A methionine stands out near the start of a short helix in carbon monoxide dehydrogenase subunit G, with more methionines crowded around it. This protein is our target, and the binder is a nanobody. Every structure and outcome here reflects how a structure prediction model sees the interface, and none comes from an experiment.

Target sequence: MNLESPKVAVDKSAEDTFNFLSDVKNFEKLMPENISKFEVLDTDKFLFALKGMPEIVLKKKEATPNSKIVLGAAGGKLDFSLTADITEIEPNKSEVKLNFSGEFNAMMAMMIKGPINKFLETLATNMPASV

Starting nanobody: QWQLVESGGGLVQAGGSLRLSCTASGFTSRLLGMGWYRQTAGNEREWVALITYGGRTKYADSVKGRFTISRDNAKNTVYLQMNSLKPEDTAVYYCAVLADDSTGEEHWGQGTPVTVSS

This is the structural model for those sequences.
Amino acid sequence: MNLESPKVAVDKSAEDTFNFLSDVKNFEKLMPENISKFEVLDTDKFLFALKGMPEIVLKKKEATPNSKIVLGAAGGKLDFSLTADITEIEPNKSEVKLNFSGEFNAMMAMMIKGPINKFLETLATNMPASV
Amino acid sequence: QWQLVESGGGLVQAGGSLRLSCTASGFTSRLLGMGWYRQTAGNEREWVALITYGGRTKYADSVKGRFTISRDNAKNTVYLQMNSLKPEDTAVYYCAVLADDSTGEEHWGQGTPVTVSS
Repeated sequence: MNLESPKVAVDKSAEDTFNFLSDVKNFEKLMPENISKFEVLDTDKFLFALKGMPEIVLKKKEATPNSKIVLGAAGGKLDFSLTADITEIEPNKSEVKLNFSGEFNAMMAMMIKGPINKFLETLATNMPASV
Repeated sequence: QWQLVESGGGLVQAGGSLRLSCTASGFTSRLLGMGWYRQTAGNEREWVALITYGGRTKYADSVKGRFTISRDNAKNTVYLQMNSLKPEDTAVYYCAVLADDSTGEEHWGQGTPVTVSS
């Protein structure tokens, strides 16, 4: 299963946008209003829960400076990733697209597709005001 | 040990109705999702309907407007009201559940056959 956010423009350089997304604390600023829990567990790891959904732990897995950050599922048997792709448009303007990727059984995929699409949209649309 | 017990299948004429039920027991966590799949001989199982713990429902296009899924969280029971049945609805109907645990595993019933005659 692969889901993408809209591309969003941020009035910051790719470096500033990358540095913002590299600090896991900053993901709290991007979260939707229906979040029921957010907790930083370590410098590279945070936990969150959307209302009515299981708790999820994400851990930074890899990064390409100024262009890509990959978060992966941690602390469970689910295997998925959240990727932020950053492209510099102008010296003080960048573009971000989020990608969610993972393999799920049929019921899980149908249950999470709508909520994950909304989640990606919210993270992306909150980014211009938060970065 | 968990169990899923399905009932309500049988033979019905086209245009008729059936109500399937499935009771889940032995799960240690709440059931995030409950739903129904169906399978004809020689084909893969296809999704029919699902209902979340919070009551959100989804249906396959082939059954929208004819089938209604509901659940009773106190009894851990899911129902499928099947109206305006067609011969192409003939299949073995399987109950499936997704428990609120870190495994993400779907659990399946043994199936209940439904035959719709013309």

Numbering is sequential along each chain, with no antibody scheme, and our methionine is target M107. At the start, binder L98 lies against target M107, M108 and M111, while binder W47 and L50 meet target M110. Each variant edits the running best, initially this starting nanobody.

## Positions 50 and 96

What happens with L to F at position 50, in CDR2, and A to W at position 96, in CDR3? The pair is predicted to destabilize the complex. Binder L50 rests on target M110 and M111, and binder A96 grazes target M107. The variant has no reliable pose, so crowding by the larger rings is only a guess.

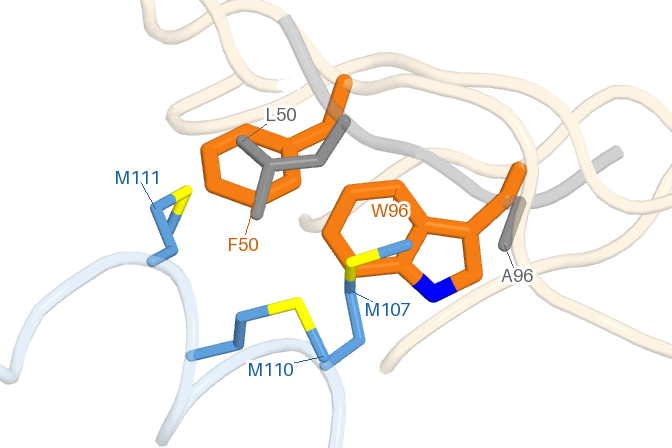
L to F at position 50 and A to W at position 96 near target M107, M110 and M111, with old side chains gray, new ones orange and target residues blue. Dashes in these pictures mark polar contacts in a single prediction; a bond that most other predictions lack is treated as absent in the text.

## Position 106

How does E to F at position 106, in CDR3, fare? The predicted effect is negative. The glutamate lies against target N105 and M107, but with phenylalanine the binder cannot be placed with confidence. Aromatic rings often pair well with methionine, yet this spot may not accommodate a broad, rigid one.

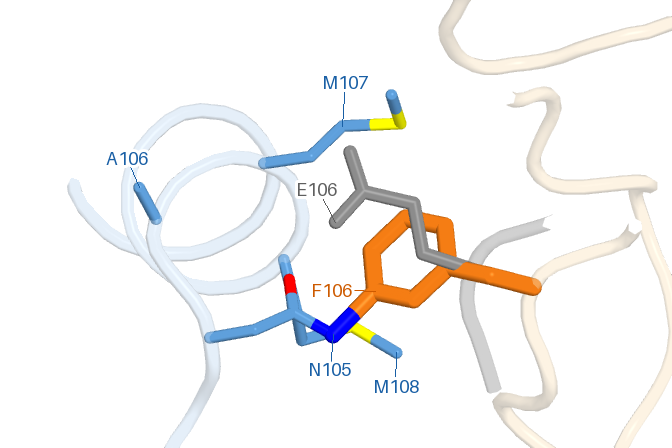
E to F at position 106, beside target N105, A106, M107 and M108.

## Positions 98 and 102

Within CDR3, what would you expect from L to F at position 98 with S to A at position 102? Together they are expected to reduce affinity. Binder L98 sits among target methionines, and binder S102 makes a backbone hydrogen bond with the backbone of target K77. Alanine could keep such a bond, which casts suspicion on the ring, but no dependable pose confirms this.

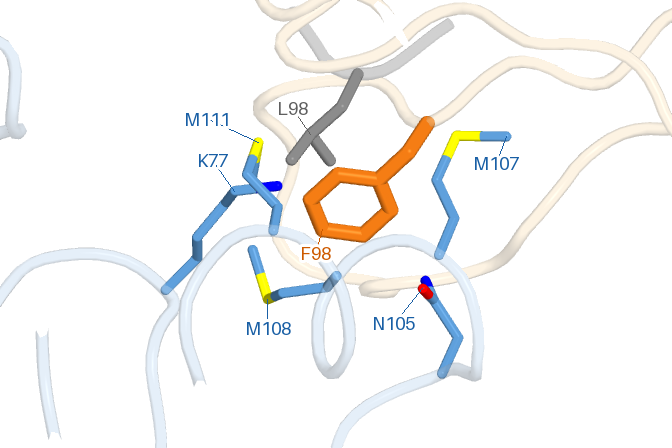
L to F at position 98, with target K77, N105, M107, M108 and M111.

## Positions 33 and 34

Suppose CDR1 takes G to W at position 33 and M to L at position 34: what follows? Predicted stability falls. Binder G33 and M34 both brush target M107, with the glycine also skimming target M111. The new arrangement is uncertain; tryptophan may need more room than the helix leaves.

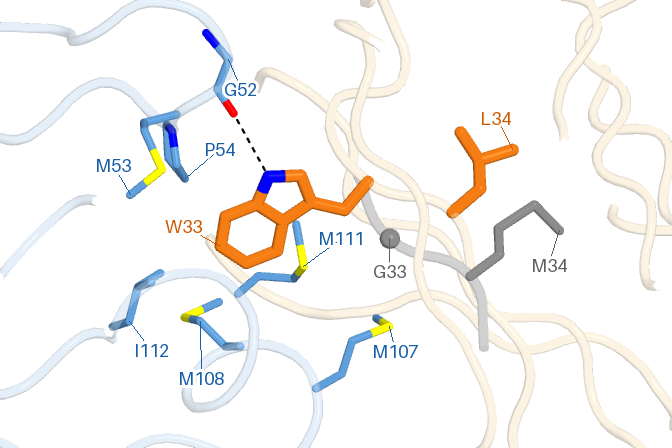
G to W at position 33 and M to L at position 34, with target residues including P54, M107 and M111.

## Positions 52 and 106

What if T to G at position 52, in CDR2, accompanies E to F at position 106? This is predicted to destabilize the complex. The edits replace a threonine that lightly touches target M111 and the glutamate beside target N105 and M107, and no convincing pose emerges. Phenylalanine is unfavorable alone, so we learn little about the glycine.

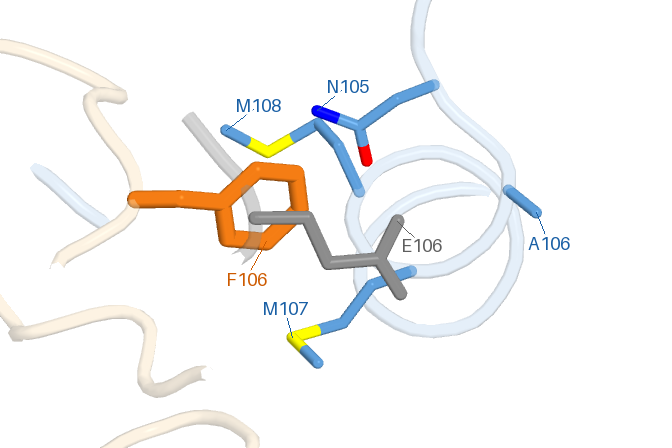
E to F at position 106, shown with target N105 through M108.

## Positions 30 and 35

Do R to K at position 30 and G to I at position 35, both in CDR1, help or hurt? Their predicted effect is negative. Binder R30 only just reaches target G52, as binder G35 does target M107. Lysine keeps the charge, so the added bulk of isoleucine seems the likelier problem, though the variant's placement is too uncertain to tell.

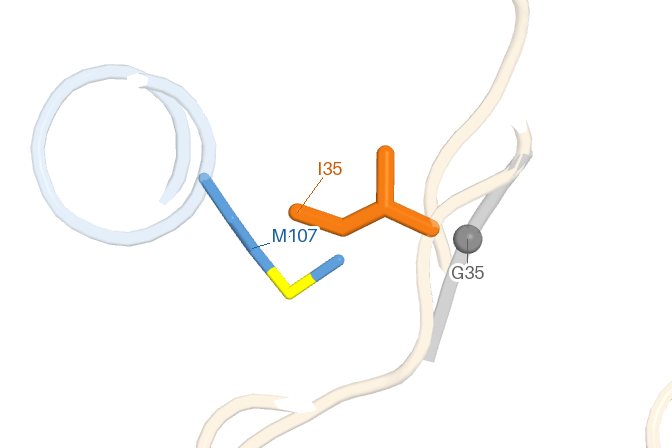
G to I at position 35 near target M107, with the variant laid onto the earlier design's pose.

## Positions 52 and 98

And T to R at position 52 with L to Q at position 98? Affinity is expected to drop, leaving the starting nanobody as the running best. Binder T52 skims target M111, while binder L98 nestles against target M107, M108 and M111. There is no trustworthy new pose, but a charge and an amide would plausibly be costly to bury among these oily side chains.

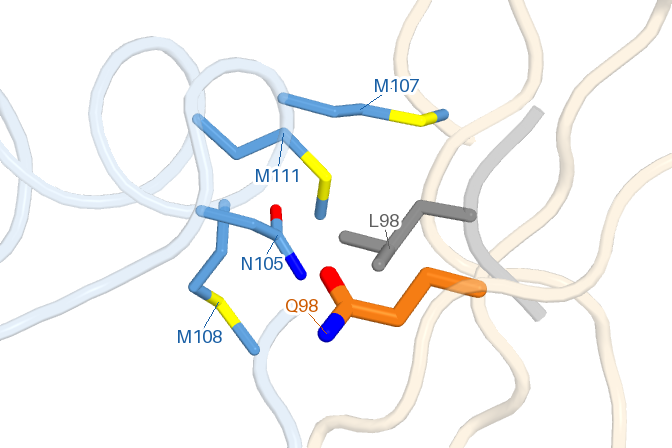
L to Q at position 98, beside target N105, M107, M108 and M111.

## Positions 33 and 101

Where do G to I at position 33 and D to L at position 101, in CDR3, take us? They are predicted to stabilize the complex greatly, and both enter the running best. Binder I33 presses on target M107, M110 and M111, where glycine offered almost nothing. The aspartate had no lasting contact, whereas binder L101 reaches target P54, M108 and M111.

The surroundings shift too. Binder W47 moves from target M110 to A106, binder L50 also gains target A106, and binder T52 gains target M110. Binder L32 leaves target P54, and binder Y37 loses its hydrogen bond to the backbone of target M107. Burying more nonpolar surface probably outweighs these losses, though neither edit can claim the gain alone.

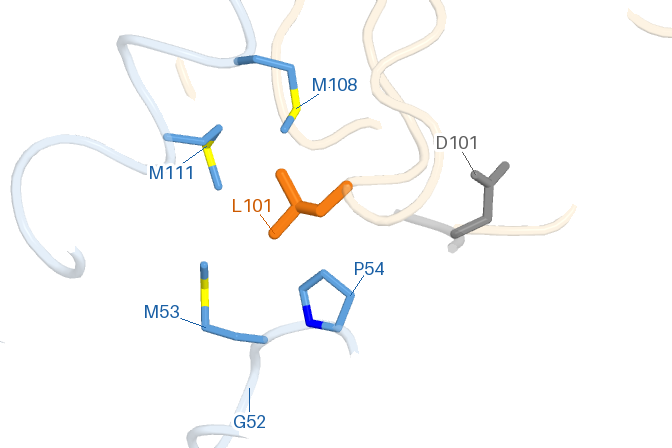
D to L at position 101 near target P54, M108 and M111, with the old binder laid onto the new pose.

## Positions 32 and 33

What comes of L to Y at position 32 and I to L at position 33, side by side in CDR1? The predicted effect is strongly negative. In the running best both residues touch target M111, and the isoleucine also covers target M107 and M110. The variant finds no reliable pose. Since leucine and isoleucine are equal in size, either the altered branching or the larger tyrosine may spoil the fit.

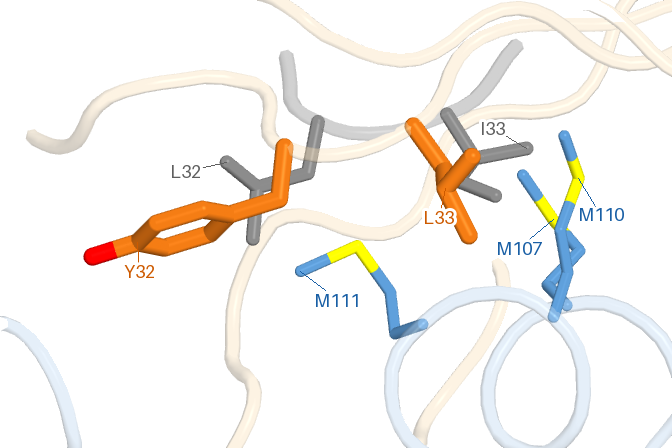
I to L at position 33 and L to Y at position 32, with target M107, M110 and M111.

## Position 104

How about G to Q at position 104, in CDR3? This edit is expected to reduce affinity sharply. The backbone of binder G104 hydrogen-bonds to target N105, and with glutamine the complex is no longer confidently modelled. Perhaps the loop needs glycine's flexibility, or has little space for a side chain.

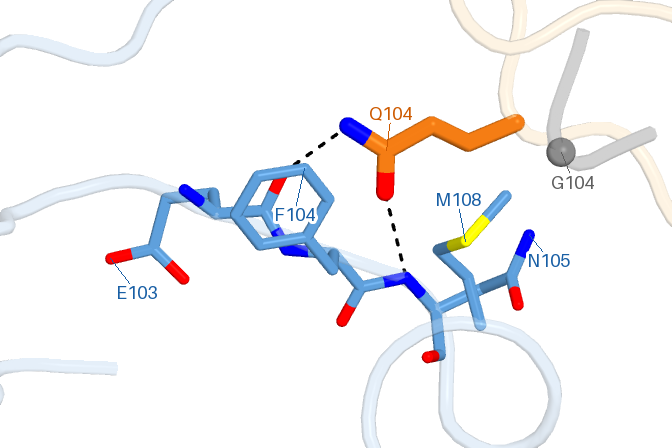
G to Q at position 104, beside target E103, F104, N105 and M108.

## Position 106 again

Which way does E to I at position 106 go? It is expected to enhance affinity, and it joins the running best. Isoleucine touches the same target residues as glutamate, N105 and M107, so the partners alone do not explain the gain. A compact nonpolar side chain probably suits the methionine better than a charge does, without the breadth of phenylalanine.

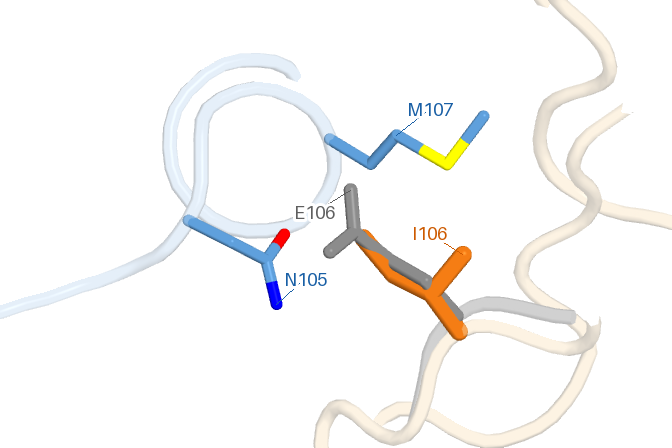
E to I at position 106, with target N105 and M107.

## Position 104 again

What does G to S at position 104 do? It is predicted to destabilize the complex, although the backbone hydrogen bond to target N105 survives. That contact cannot account for the loss. Taken with glutamine, serine suggests that even a small side chain strains or crowds this part of the loop.

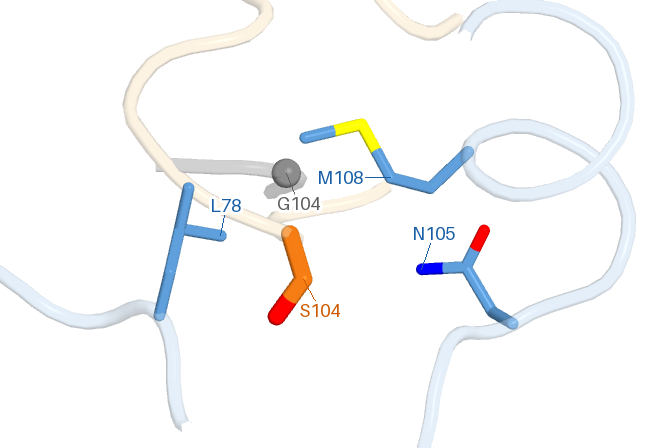
G to S at position 104, near target L78, N105 and M108.

## Positions 32 and 106

What is your guess for L to V at position 32 with I to F at position 106? Predicted affinity falls steeply. Binder L32 rests on target M111 and binder I106 on target N105 and M107, while their replacements cannot be confidently located. Valine may contribute, but the result agrees with the earlier variants carrying this phenylalanine.

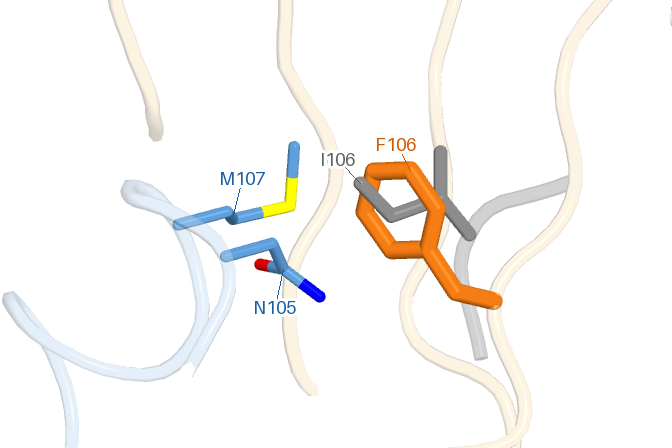
I to F at position 106, beside target N105 and M107.

## Positions 33 and 101 again

How does the complex respond to I to A at position 33 and L to M at position 101? The predicted effect is positive, and the running best takes both edits. Binder A33 keeps only target M107, while binder T52 picks up target M111. Binder M101 meets target M53, P54, M108 and M111, just as leucine does by this stage.

Flexible methionine may settle better between loop and helix, or alanine may let its neighbors approach more closely. The pair does not separate these possibilities.

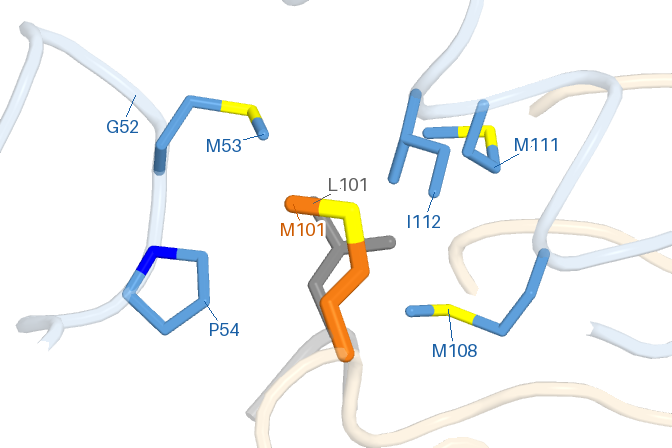
L to M at position 101, with target residues including M53, P54, M108 and M111.

## Positions 32 and 56

What should we expect of L to V at position 32 with R to K at position 56, in CDR2? The combination is predicted to destabilize the complex. Valine retains the contact with target M111. Binder R56, however, lies along target M110 and hydrogen-bonds to its backbone, whereas lysine holds no steady contact.

Binder L50 and T52 also lose contacts, though binder A33, Y37 and W47 gain some. Arginine's reach and flat, hydrogen-bonding tip may matter more here than its charge.

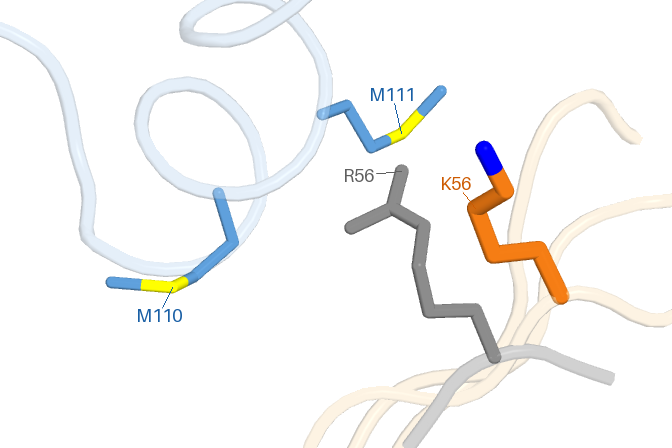
R to K at position 56, near target M110 and M111.

## Positions 56 and 101

And if R to K at position 56 comes with M to D at position 101? The predicted effect is strongly negative. Neither new residue stays in touch with the target. Binder W47 and L50 leave target A106, and binder T52 leaves target M110. Binder W47 returns to target M110, and binder R30 gains a hydrogen bond to the backbone of target G52, apparently to little avail. The loss exceeds that of the previous lysine variant, suggesting that aspartate poorly suits the nonpolar patch the methionine covers.

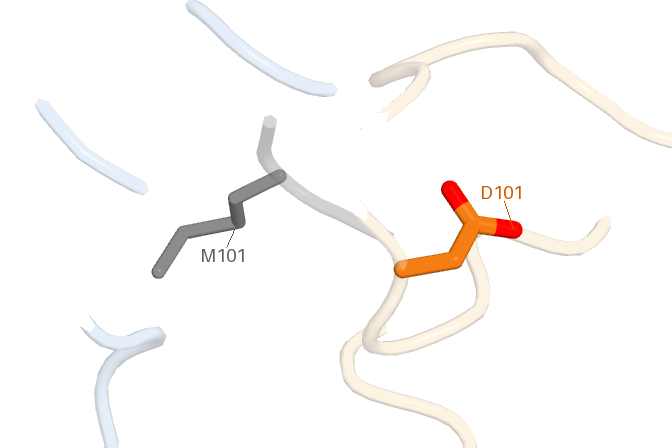
M to D at position 101, with the old binder laid onto the new pose and no target residue close enough to draw.

## What the target wants

The overall best carries G to A at position 33, D to M at position 101 and E to I at position 106. It is predicted to form a far more stable complex than the start, with moderate confidence in the interface.

Final nanobody: QWQLVESGGGLVQAGGSLRLSCTASGFTSRLLAMGWYRQTAGNEREWVALITYGGRTKYADSVKGRFTISRDNAKNTVYLQMNSLKPEDTAVYYCAVLADMSTGEIHWGQGTPVTVSS

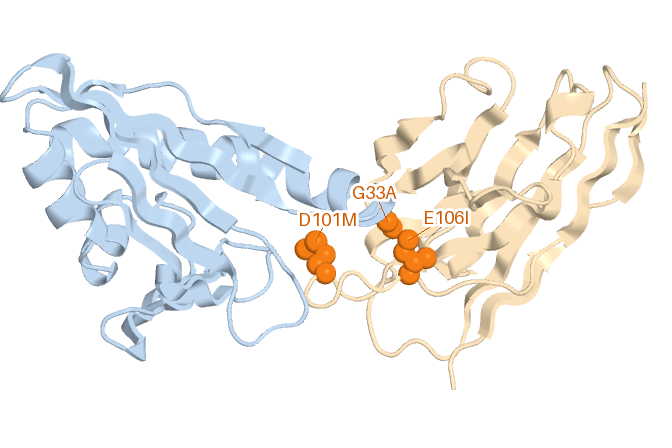
The whole final complex, with the target pale blue, the binder pale orange and side chains that differ from the start as orange spheres.

The predictions favor covering the target's methionines with nonpolar side chains of modest size. On the binder, that means methionine or leucine at 101 to bridge loop and helix, isoleucine at 106 against target M107, and the leucines kept at 32, 50 and 98. Position 33 does well as isoleucine alongside binder L101, and better as alanine alongside binder M101. For hydrogen bonds, the predictions favor arginine at 56, reaching the backbone of target M110, and glycine at 104, whose backbone meets target N105.

They argue most directly against phenylalanine at 106 and serine or glutamine at 104. Paired edits also suggest, less firmly, avoiding aspartate at 101, glutamine at 98, lysine at 56 and new aromatic rings against the helix.